# Minibinder design against a Chloroflexota NIPSNAP family protein

Target, a NIPSNAP family protein from Chloroflexota: MFFELRVYPLKPGKSQEFARYMDEEIIPYQLSKGMTVLASFLNDAEDTYVWIRRFADEAEKEALYDAVYNNDYWQNEVSPKLPHLMDRAGIEVTILKATPRSFMQ

Starting binder: HRRLTPAERRREKRRLRRKIRRVLREIRAEGFDLPNVVIQARLQVQRTIARGLSPEEVRMALDLLEEVLAELRR

Folding the sequences together gives this model.
Amino acid sequence: MFFELRVYPLKPGKSQEFARYMDEEIIPYQLSKGMTVLASFLNDAEDTYVWIRRFADEAEKEALYDAVYNNDYWQNEVSPKLPHLMDRAGIEVTILKATPRSFMQ
Amino acid sequence: HRRLTPAERRREKRRLRRKIRRVLREIRAEGFDLPNVVIQARLQVQRTIARGLSPEEVRMALDLLEEVLAELRR
Repeated sequence: MFFELRVYPLKPGKSQEFARYMDEEIIPYQLSKGMTVLASFLNDAEDTYVWIRRFADEAEKEALYDAVYNNDYWQNEVSPKLPHLMDRAGIEVTILKATPRSFMQ
Repeated sequence: HRRLTPAERRREKRRLRRKIRRVLREIRAEGFDLPNVVIQARLQVQRTIARGLSPEEVRMALDLLEEVLAELRR
């Protein structure tokens, strides 16, 4: 059991559009494939989007990544829109394990 | 992938609302206080309802869950 903390730098003025796209399109889509999304945030300055996904193990992560990303919808419709909204090169991903007092387990 | 007609959308909305209320009943039977019922309901809808639905149906389920949770707070 582990988590992905994903931190995205946003283009100036794009925070509300990006958050709406995540809430209305990307998250429902990823949940439909079986992904678990535990958090979705903007920081106070609204220049950074932060979200957390959860995986049972590496095999589940690999299967979900294939189901979510290796298809025409993601590659042709979603992925091309992202550079207008956020800085893809600046994405930071940290793998985390829960400690006993964490609410996220 | 096909968009639901208005009649299909209404039928699916009723079906999803019944499933969500069942999940809530099970959580409440475990004795959680209201804040923890909300957290558990959001997690359980993802784990037990959302998998296998279309993205449109997932969005419907998430919106319906928030409607049902708002009713509990009244």

All structures and binding outcomes here come from computational prediction, not laboratory measurement.

Round 1. N36V changes a residue in the binder's helix 2 that only grazes target F103. Computationally, the binder carrying this swap binds favorably compared with the starting design, and it becomes the running best. V36 has no steady target contact, so the interface does not explain the gain. The swap may act through the binder's own structure.

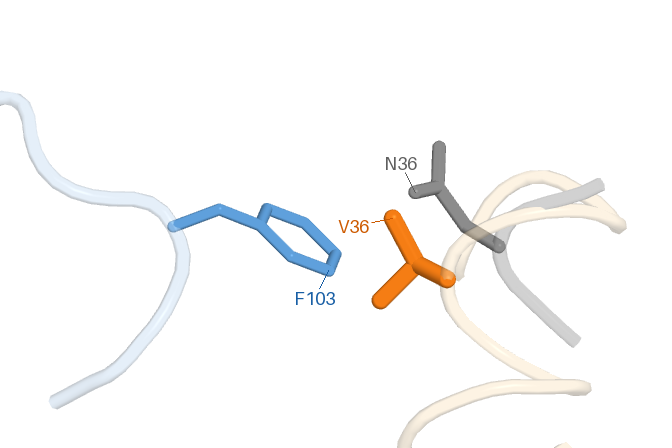
N36V near target F103, with the old side chain gray, the new one orange and target residues blue. These views use one predicted model apiece and draw its polar contacts as dashes; the text counts only contacts that most of the models share.

Round 2. R59K+L62Y alters helix 3. Binder R59 forms a salt bridge with target E25, hydrogen-bonds to the E24 backbone and lies against E24 and P28, while binder L62 rests on target L31. The variant is expected to fall far short of the running best and is dropped. It has no reliable modelled placement on the target. Lysine keeps the charge but lacks arginine's broad hydrogen-bonding group, and tyrosine adds bulk, so either could be responsible.

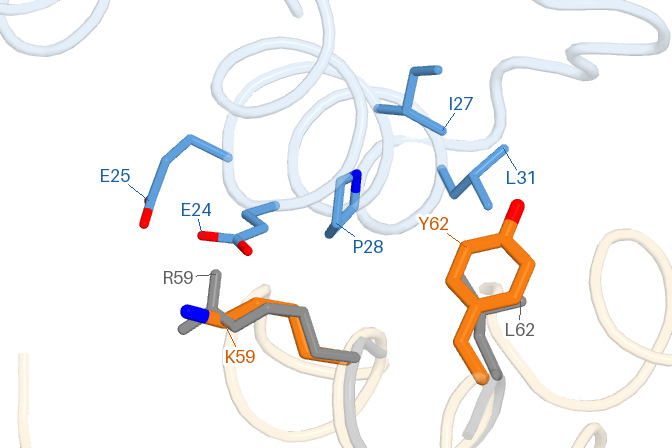
R59K+L62Y with target E24, E25, P28 and L31.

Round 3. L43I+P55I+L62Q spans helices 2 and 3. Binder L43 brushes target T36 and L38, P55 sits against target Y29, and L62 against target L31. The predicted effect is to leave binding about as it is, and the swaps are not kept. I43 settles against target L38, I55 adds target Y73, and Q62 still meets target L31, but binder R59 loses its packing with target E24. Gains and losses may cancel.

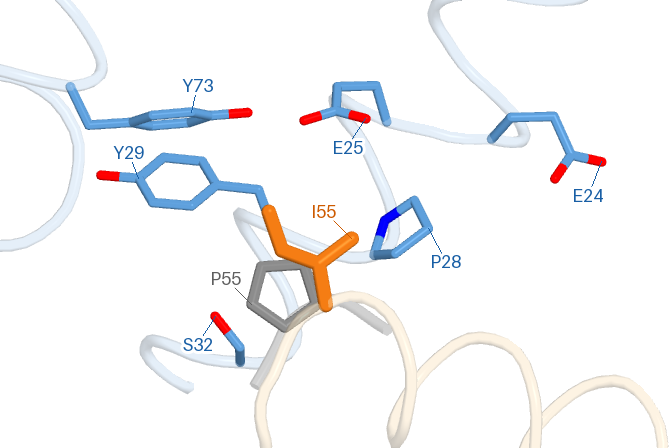
P55I with target P28, Y29, S32 and Y73.

Round 4. R51M+S54K+P55H covers the binder's loop after helix 2 and the start of helix 3. These residues respectively lean on target G34, skim S32 and rest on Y29. Our model suggests that the combination hinders recognition of the target, so it is discarded. H55 hydrogen-bonds to the target's E25 backbone and reaches P28 and Y73 as well, while M51 only grazes target L31 and G34, and K54 stays marginal. The looser loop contact may outweigh what histidine adds.

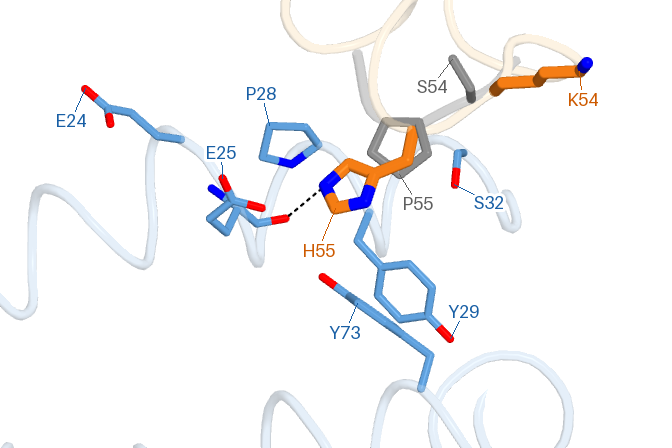
P55H+S54K with target E25, P28, Y29, S32 and Y73.

Round 5. A50N+R51A+L53K changes the end of helix 2 and the loop. Binder A50 lies against target L31, R51 against target G34, and L53 just reaches target S32. For this variant, we'd expect binding to be much weaker than the running best's, and it is set aside. Its position on the target is uncertain. A polar group beside the target's leucine, the shortened arginine or a disturbed loop could each contribute.

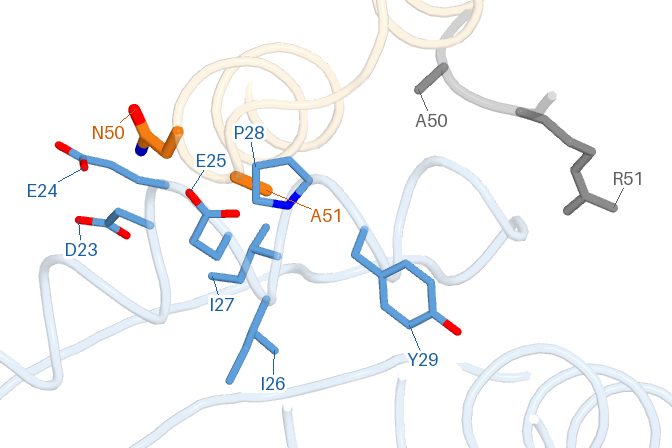
R51A+A50N laid onto the earlier design's pose, with target residues D23 through Y29.

Round 6. R47Q+S54T replaces two lightly engaged binder residues, R47 in helix 2 near target T36 and S54 in the loop near target S32. The variant probably binds the target better, according to the prediction, and becomes the running best. Both new residues remain peripheral, with Q47 now also brushing target R54. Removing a positive charge near that arginine may relieve repulsion, though the two swaps are not tested apart.

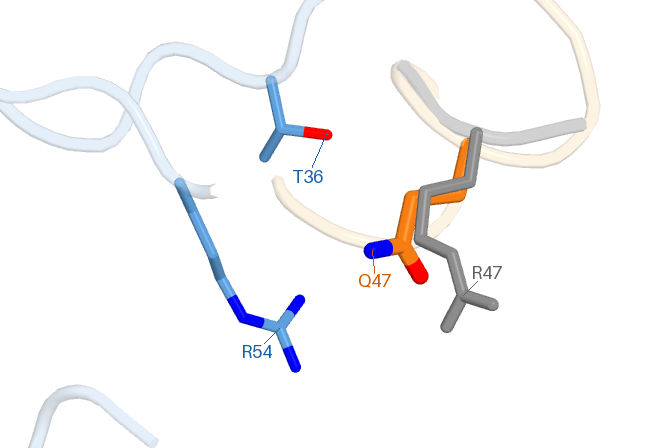
R47Q with target T36 and R54.

Round 7. L43I+P55I+L62Q returns on the updated binder, where L43 skims target T36 and L38, P55 contacts target Y29 and S32, and L62 contacts target L31. Computationally, the variant binds unfavorably compared with the running best and is dropped. I55 again reaches target Y29 and Y73, but I43 only brushes target L38, and Q62 sits loosely by target I27, P28 and L31. The poorer packing may explain the difference from round 3.

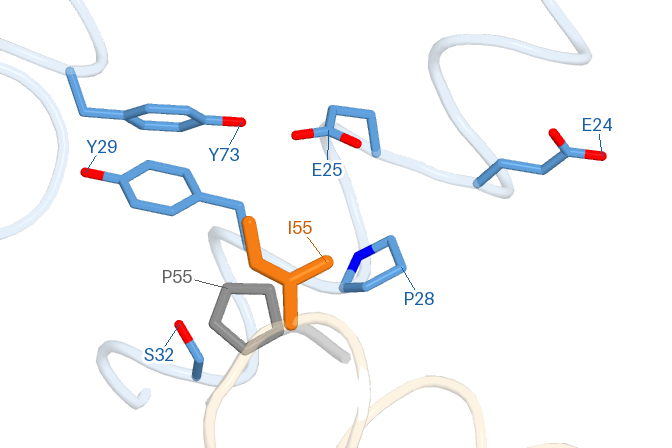
P55I with target P28, Y29, S32 and Y73.

Round 8. L62Q is made alone, replacing the helix 3 leucine that rests on target L31. Given this swap, the variant is expected to fall short of the running best, so leucine stays. Q62 makes only glancing contact with target I27, P28 and L31. A polar amide probably suits this hydrophobic patch less well, which could also account for round 7.

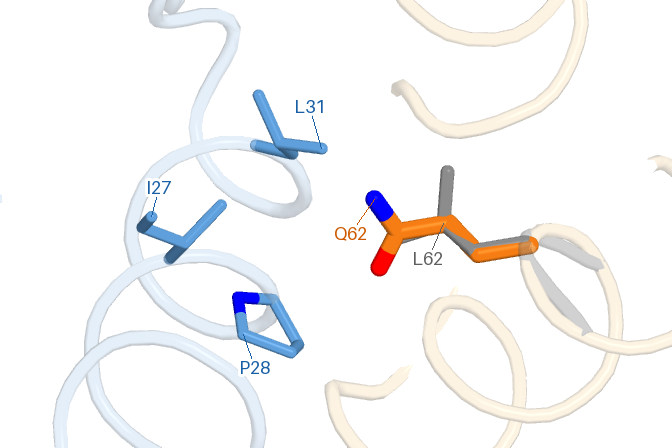
L62Q with target I27, P28 and L31.

Round 9. Q47I+R59M+L62A combines one swap in helix 2 with two in helix 3. Binder Q47 grazes target T36 and R54, R59 engages target E24, E25 and P28, and L62 covers target L31. The predicted effect is to weaken binding sharply, and nothing is carried forward. No dependable complex emerges. Methionine cannot form the salt bridge and alanine offers little surface to pack, so helix 3 plausibly loses its hold.

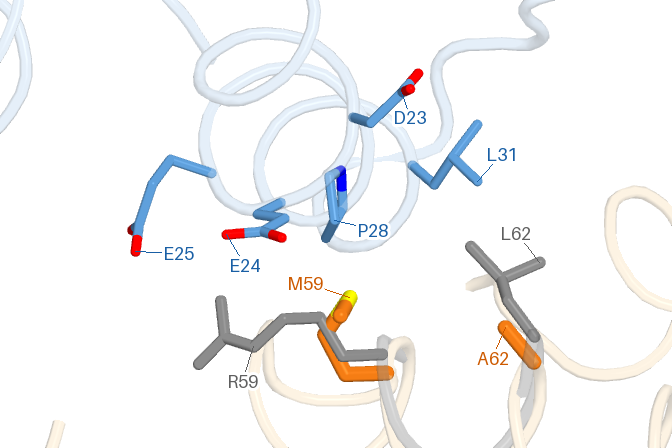
R59M+L62A with target E24, E25, P28 and L31.

Round 10. L43I+A50M+L62Q again involves both helices. Binder L43 lightly contacts target T36 and L38, A50 lightly contacts target L31 and S32, and L62 lies against target L31. Our model suggests that the set enhances recognition of the target, and it becomes the running best. I43 nestles against target L38 and R54, Q62 meets target L31, and M50 remains marginal. Elsewhere, binder Q47 gains a hydrogen bond to target T36 and binder P55 reaches target P28, while binder R51 loses a hydrogen bond to the target's G34 backbone. Since L62Q alone was unfavorable, the helix 2 swaps probably supply the gain, perhaps by seating that helix more snugly.

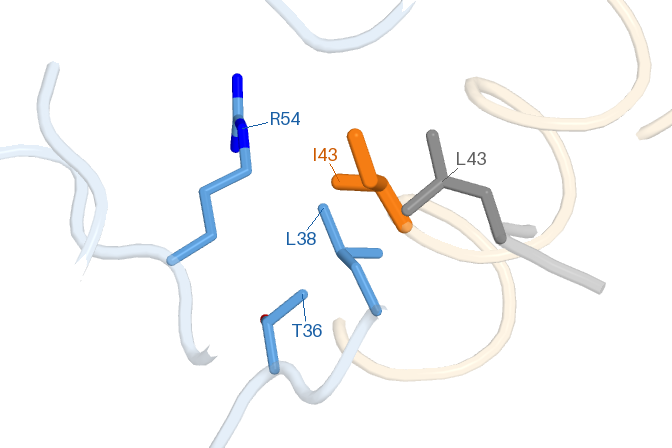
L43I with target T36, L38 and R54.

Round 11. M50E+L53M+R59L touches helix 2, the loop and helix 3. Binder M50 skims target L31 and S32, L53 skims target S32, and R59 lies against target E24 and P28, hydrogen-bonding to the E24 backbone. We'd expect this variant's binding to be far weaker than the running best's, and it is discarded. The model cannot place it with confidence. Leucine lacks arginine's polar tip, and glutamate brings charge beside target L31, both plausible costs.

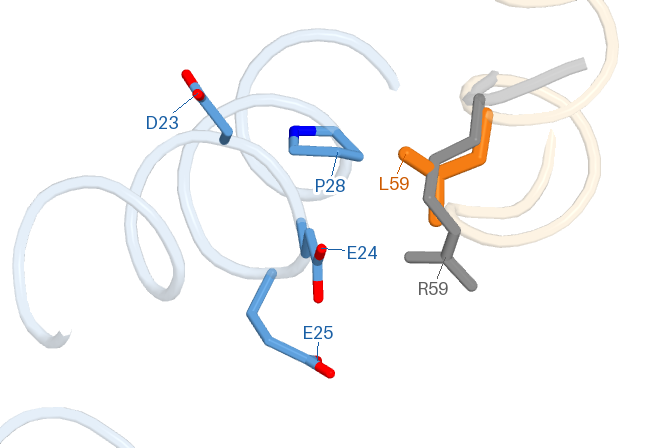
R59L with target D23, E24, E25 and P28.

Round 12. P55I+Q62M+R73Q falls within helix 3. Binder P55 rests on target P28 and Y29, Q62 on target L31, and R73 has no lasting target contact. The variant probably binds the target better, as modelled, and is the new running best. I55 lies against target Y29 and Y73, and M62 spans target P28 and L31. Q73 stays off the interface, and binder R59 loses its packing with target E24. Better hydrophobic coverage is a likely reason, though P55I brought no net gain in its earlier combinations.

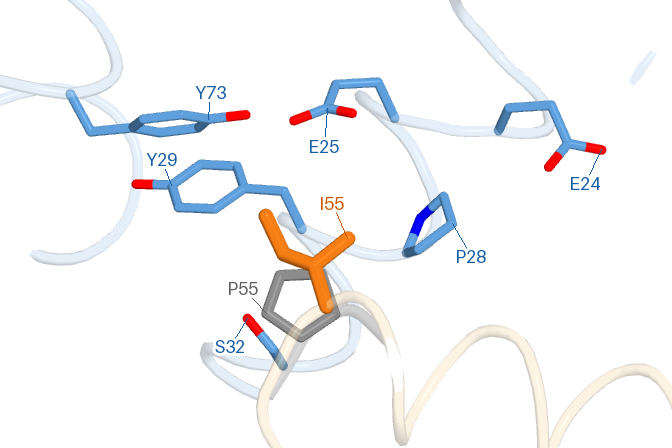
P55I with target P28, Y29, S32 and Y73.

Round 13. I55L+R59K+M62Q also stays in helix 3. Binder I55 contacts target Y29 and Y73, R59 engages target E24, E25 and P28, and M62 covers target P28 and L31. Computationally, the variant binds very unfavorably compared with the running best and is dropped. L55 trades target Y73 for P28, and Q62 makes only faint contact. K59 reproduces arginine's interactions, so the contacts reveal no fault there. Lost packing on both sides of it may contribute.

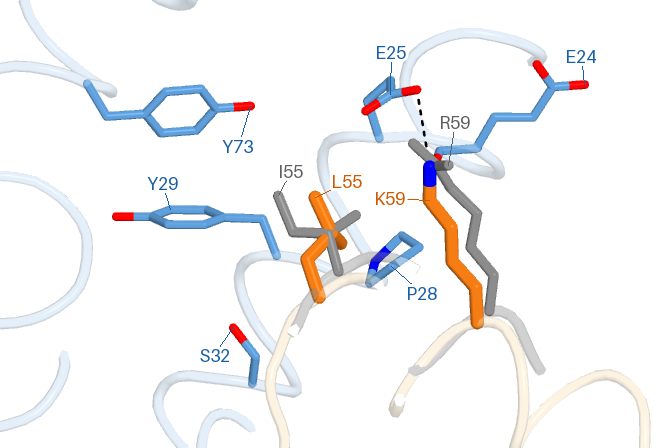
I55L+R59K with target E24, E25, P28, Y29 and Y73.

Round 14. R51W+R59F puts aromatic rings in the binder's loop, where R51 leans on target G34, and in helix 3, where R59 bonds with target E24 and E25. The variant is expected to fall well below the running best in binding and is not kept. W51 lies along target K33 and G34 and hydrogen-bonds to the K33 backbone, but F59 merely brushes target D23 and P28. The added loop contact apparently cannot offset the lost salt bridge and hydrogen bond.

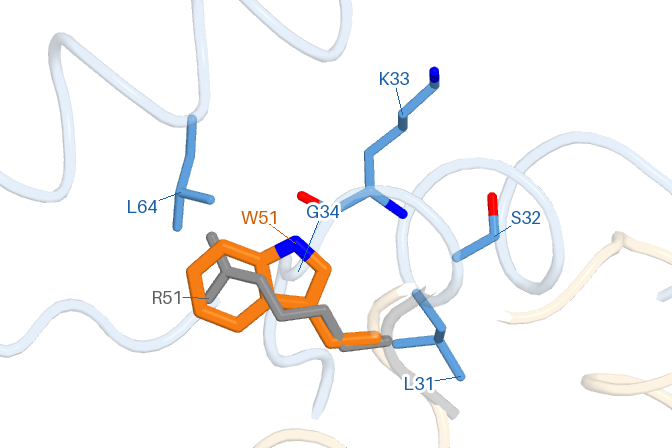
R51W with target L31, S32, K33 and G34.

Round 15. H1N+G52Y+M62I changes the binder's N-terminus, loop and helix 3. H1 has no steady target contact, G52 shares a backbone-to-backbone hydrogen bond with target S32, and M62 rests on target P28 and L31. The predicted effect is to weaken binding greatly, so the running best stands. N1 and Y52 make no lasting contact, and I62 retains only target L31. Glycine allows backbone angles that tyrosine disfavors, which may explain the lost hydrogen bond and much of the decline.

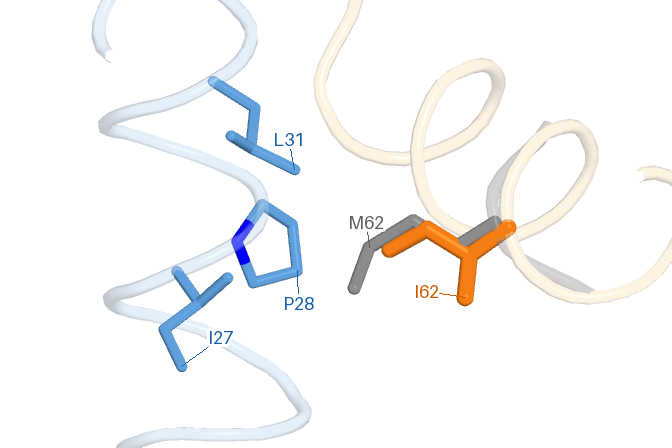
M62I with target I27, P28 and L31.

Round 16. I43V+R51D+R59A shortens three binder side chains. I43 in helix 2 contacts target T36, L38 and R54, R51 in the loop contacts target G34, and R59 in helix 3 engages target E24, E25 and P28. Our model suggests that this severely hinders recognition of the target, and it is discarded. D51 still meets target G34, but V43 only grazes target L38 and A59 loses contact. Binder Q46 and Q47 also let go of target T36, so both helices appear to loosen.

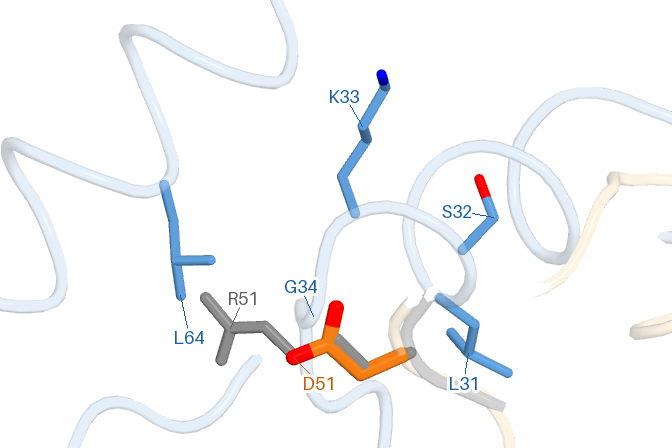
R51D with target L31, S32, K33 and G34.

Round 17. R59Q+M62F replaces the helix 3 arginine paired with target E25 and the methionine lying over target P28 and L31. For this variant, we'd expect binding to be much weaker than the running best's, and it is dropped. Q59 keeps the hydrogen bond to the target's E24 backbone and the P28 contact but has no salt bridge, while F62 meets only target L31. Binder I43 loses target R54, and binder Q46 loses target T36. The missing charge is a plausible contributor.

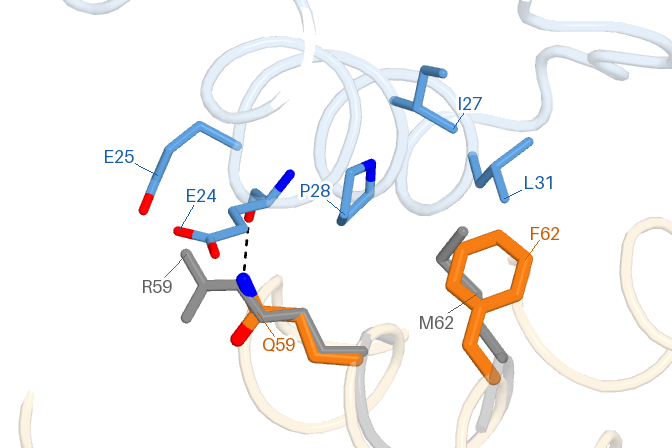
R59Q+M62F with target E24, E25, P28 and L31.

Round 18. L53F+I55V+R59N alters the loop and helix 3. Binder L53 brushes target S32, I55 sits against target Y29 and Y73, and R59 engages target E24, E25 and P28. The variant probably binds the target far worse, going by the prediction, and is set aside. No trustworthy bound arrangement is found. Asparagine is short and neutral, and valine has less reach toward the target's tyrosines, so either could undermine the fit.

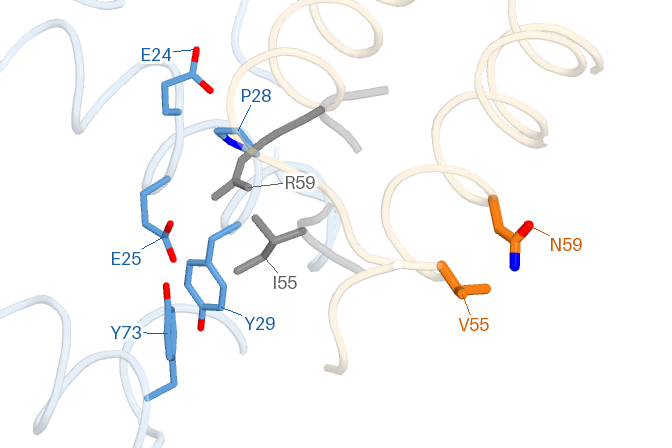
I55V+R59N laid onto the earlier design's pose, with target E24, E25, Y29 and Y73.

Round 19. I39Y+M62W enlarges binder I39 in helix 2, which rests on target F103, and M62 in helix 3, which covers target P28 and L31. Computationally, the variant binds favorably compared with the running best and replaces it. Y39 lies against target L38, F103 and M104 and hydrogen-bonds to the Q105 backbone, while W62 contacts target L31. Tyrosine's ring and hydroxyl seem well suited to the target's C-terminal tail, though neither swap is tested alone.

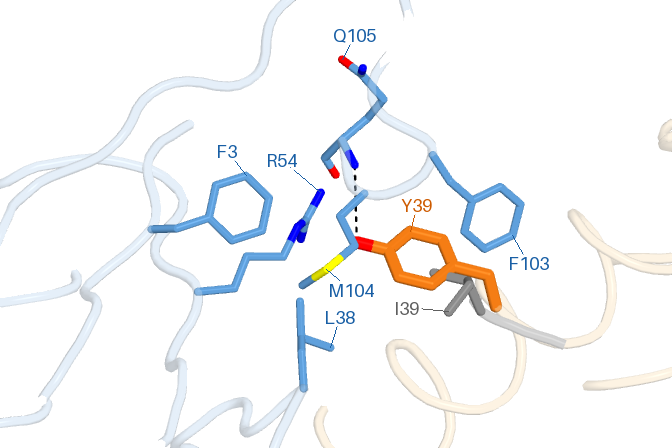
I39Y with target L38, F103, M104 and Q105.

The round 19 design is the best overall and is predicted to bind far better than the start. It carries N36V+I39Y+L43I+R47Q+A50M+S54T+P55I+L62W+R73Q, and its interface is modelled with confidence.

Final binder: HRRLTPAERRREKRRLRRKIRRVLREIRAEGFDLPVVVYQARIQVQQTIMRGLTIEEVRMAWDLLEEVLAELQR

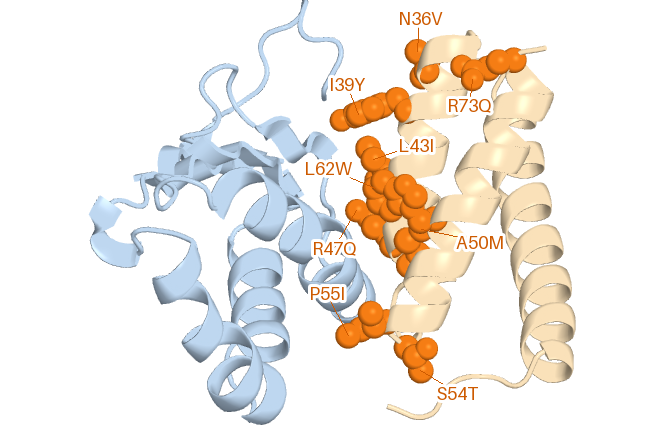
The final complex, with the target pale blue, the binder pale orange and side chains that differ from the start as orange spheres.

Against this target, the predictions favor hydrophobic coverage held in place by a few polar bonds. On binder helix 2, they favor tyrosine at 39 reaching the target's tail, with P35 also against target F103, and isoleucine at 43 over target T36, L38 and R54. Binder Q46 hydrogen-bonds to the target's V37 backbone and binder Q47 to target T36, while binder M50 lies against target L31. In the binder's loop, they favor keeping R51 against target G34 and glycine at 52 for the backbone bond to target S32.

On binder helix 3, the predictions favor isoleucine at 55 against target Y29 and Y73, V58 against target P28, L31 and S32, and a sizeable hydrophobic residue at 62 over target L31. Arginine at 59 supplies the salt bridge to target E25 and the hydrogen bond to the E24 backbone. Every variant replacing it, even with lysine, is predicted to bind far worse, although each carries other swaps too. The changes to avoid are replacing binder R59, putting bulk at 52, shortening 43 or 51, and making 62 polar without compensation elsewhere. Of these, only the last is tested in isolation.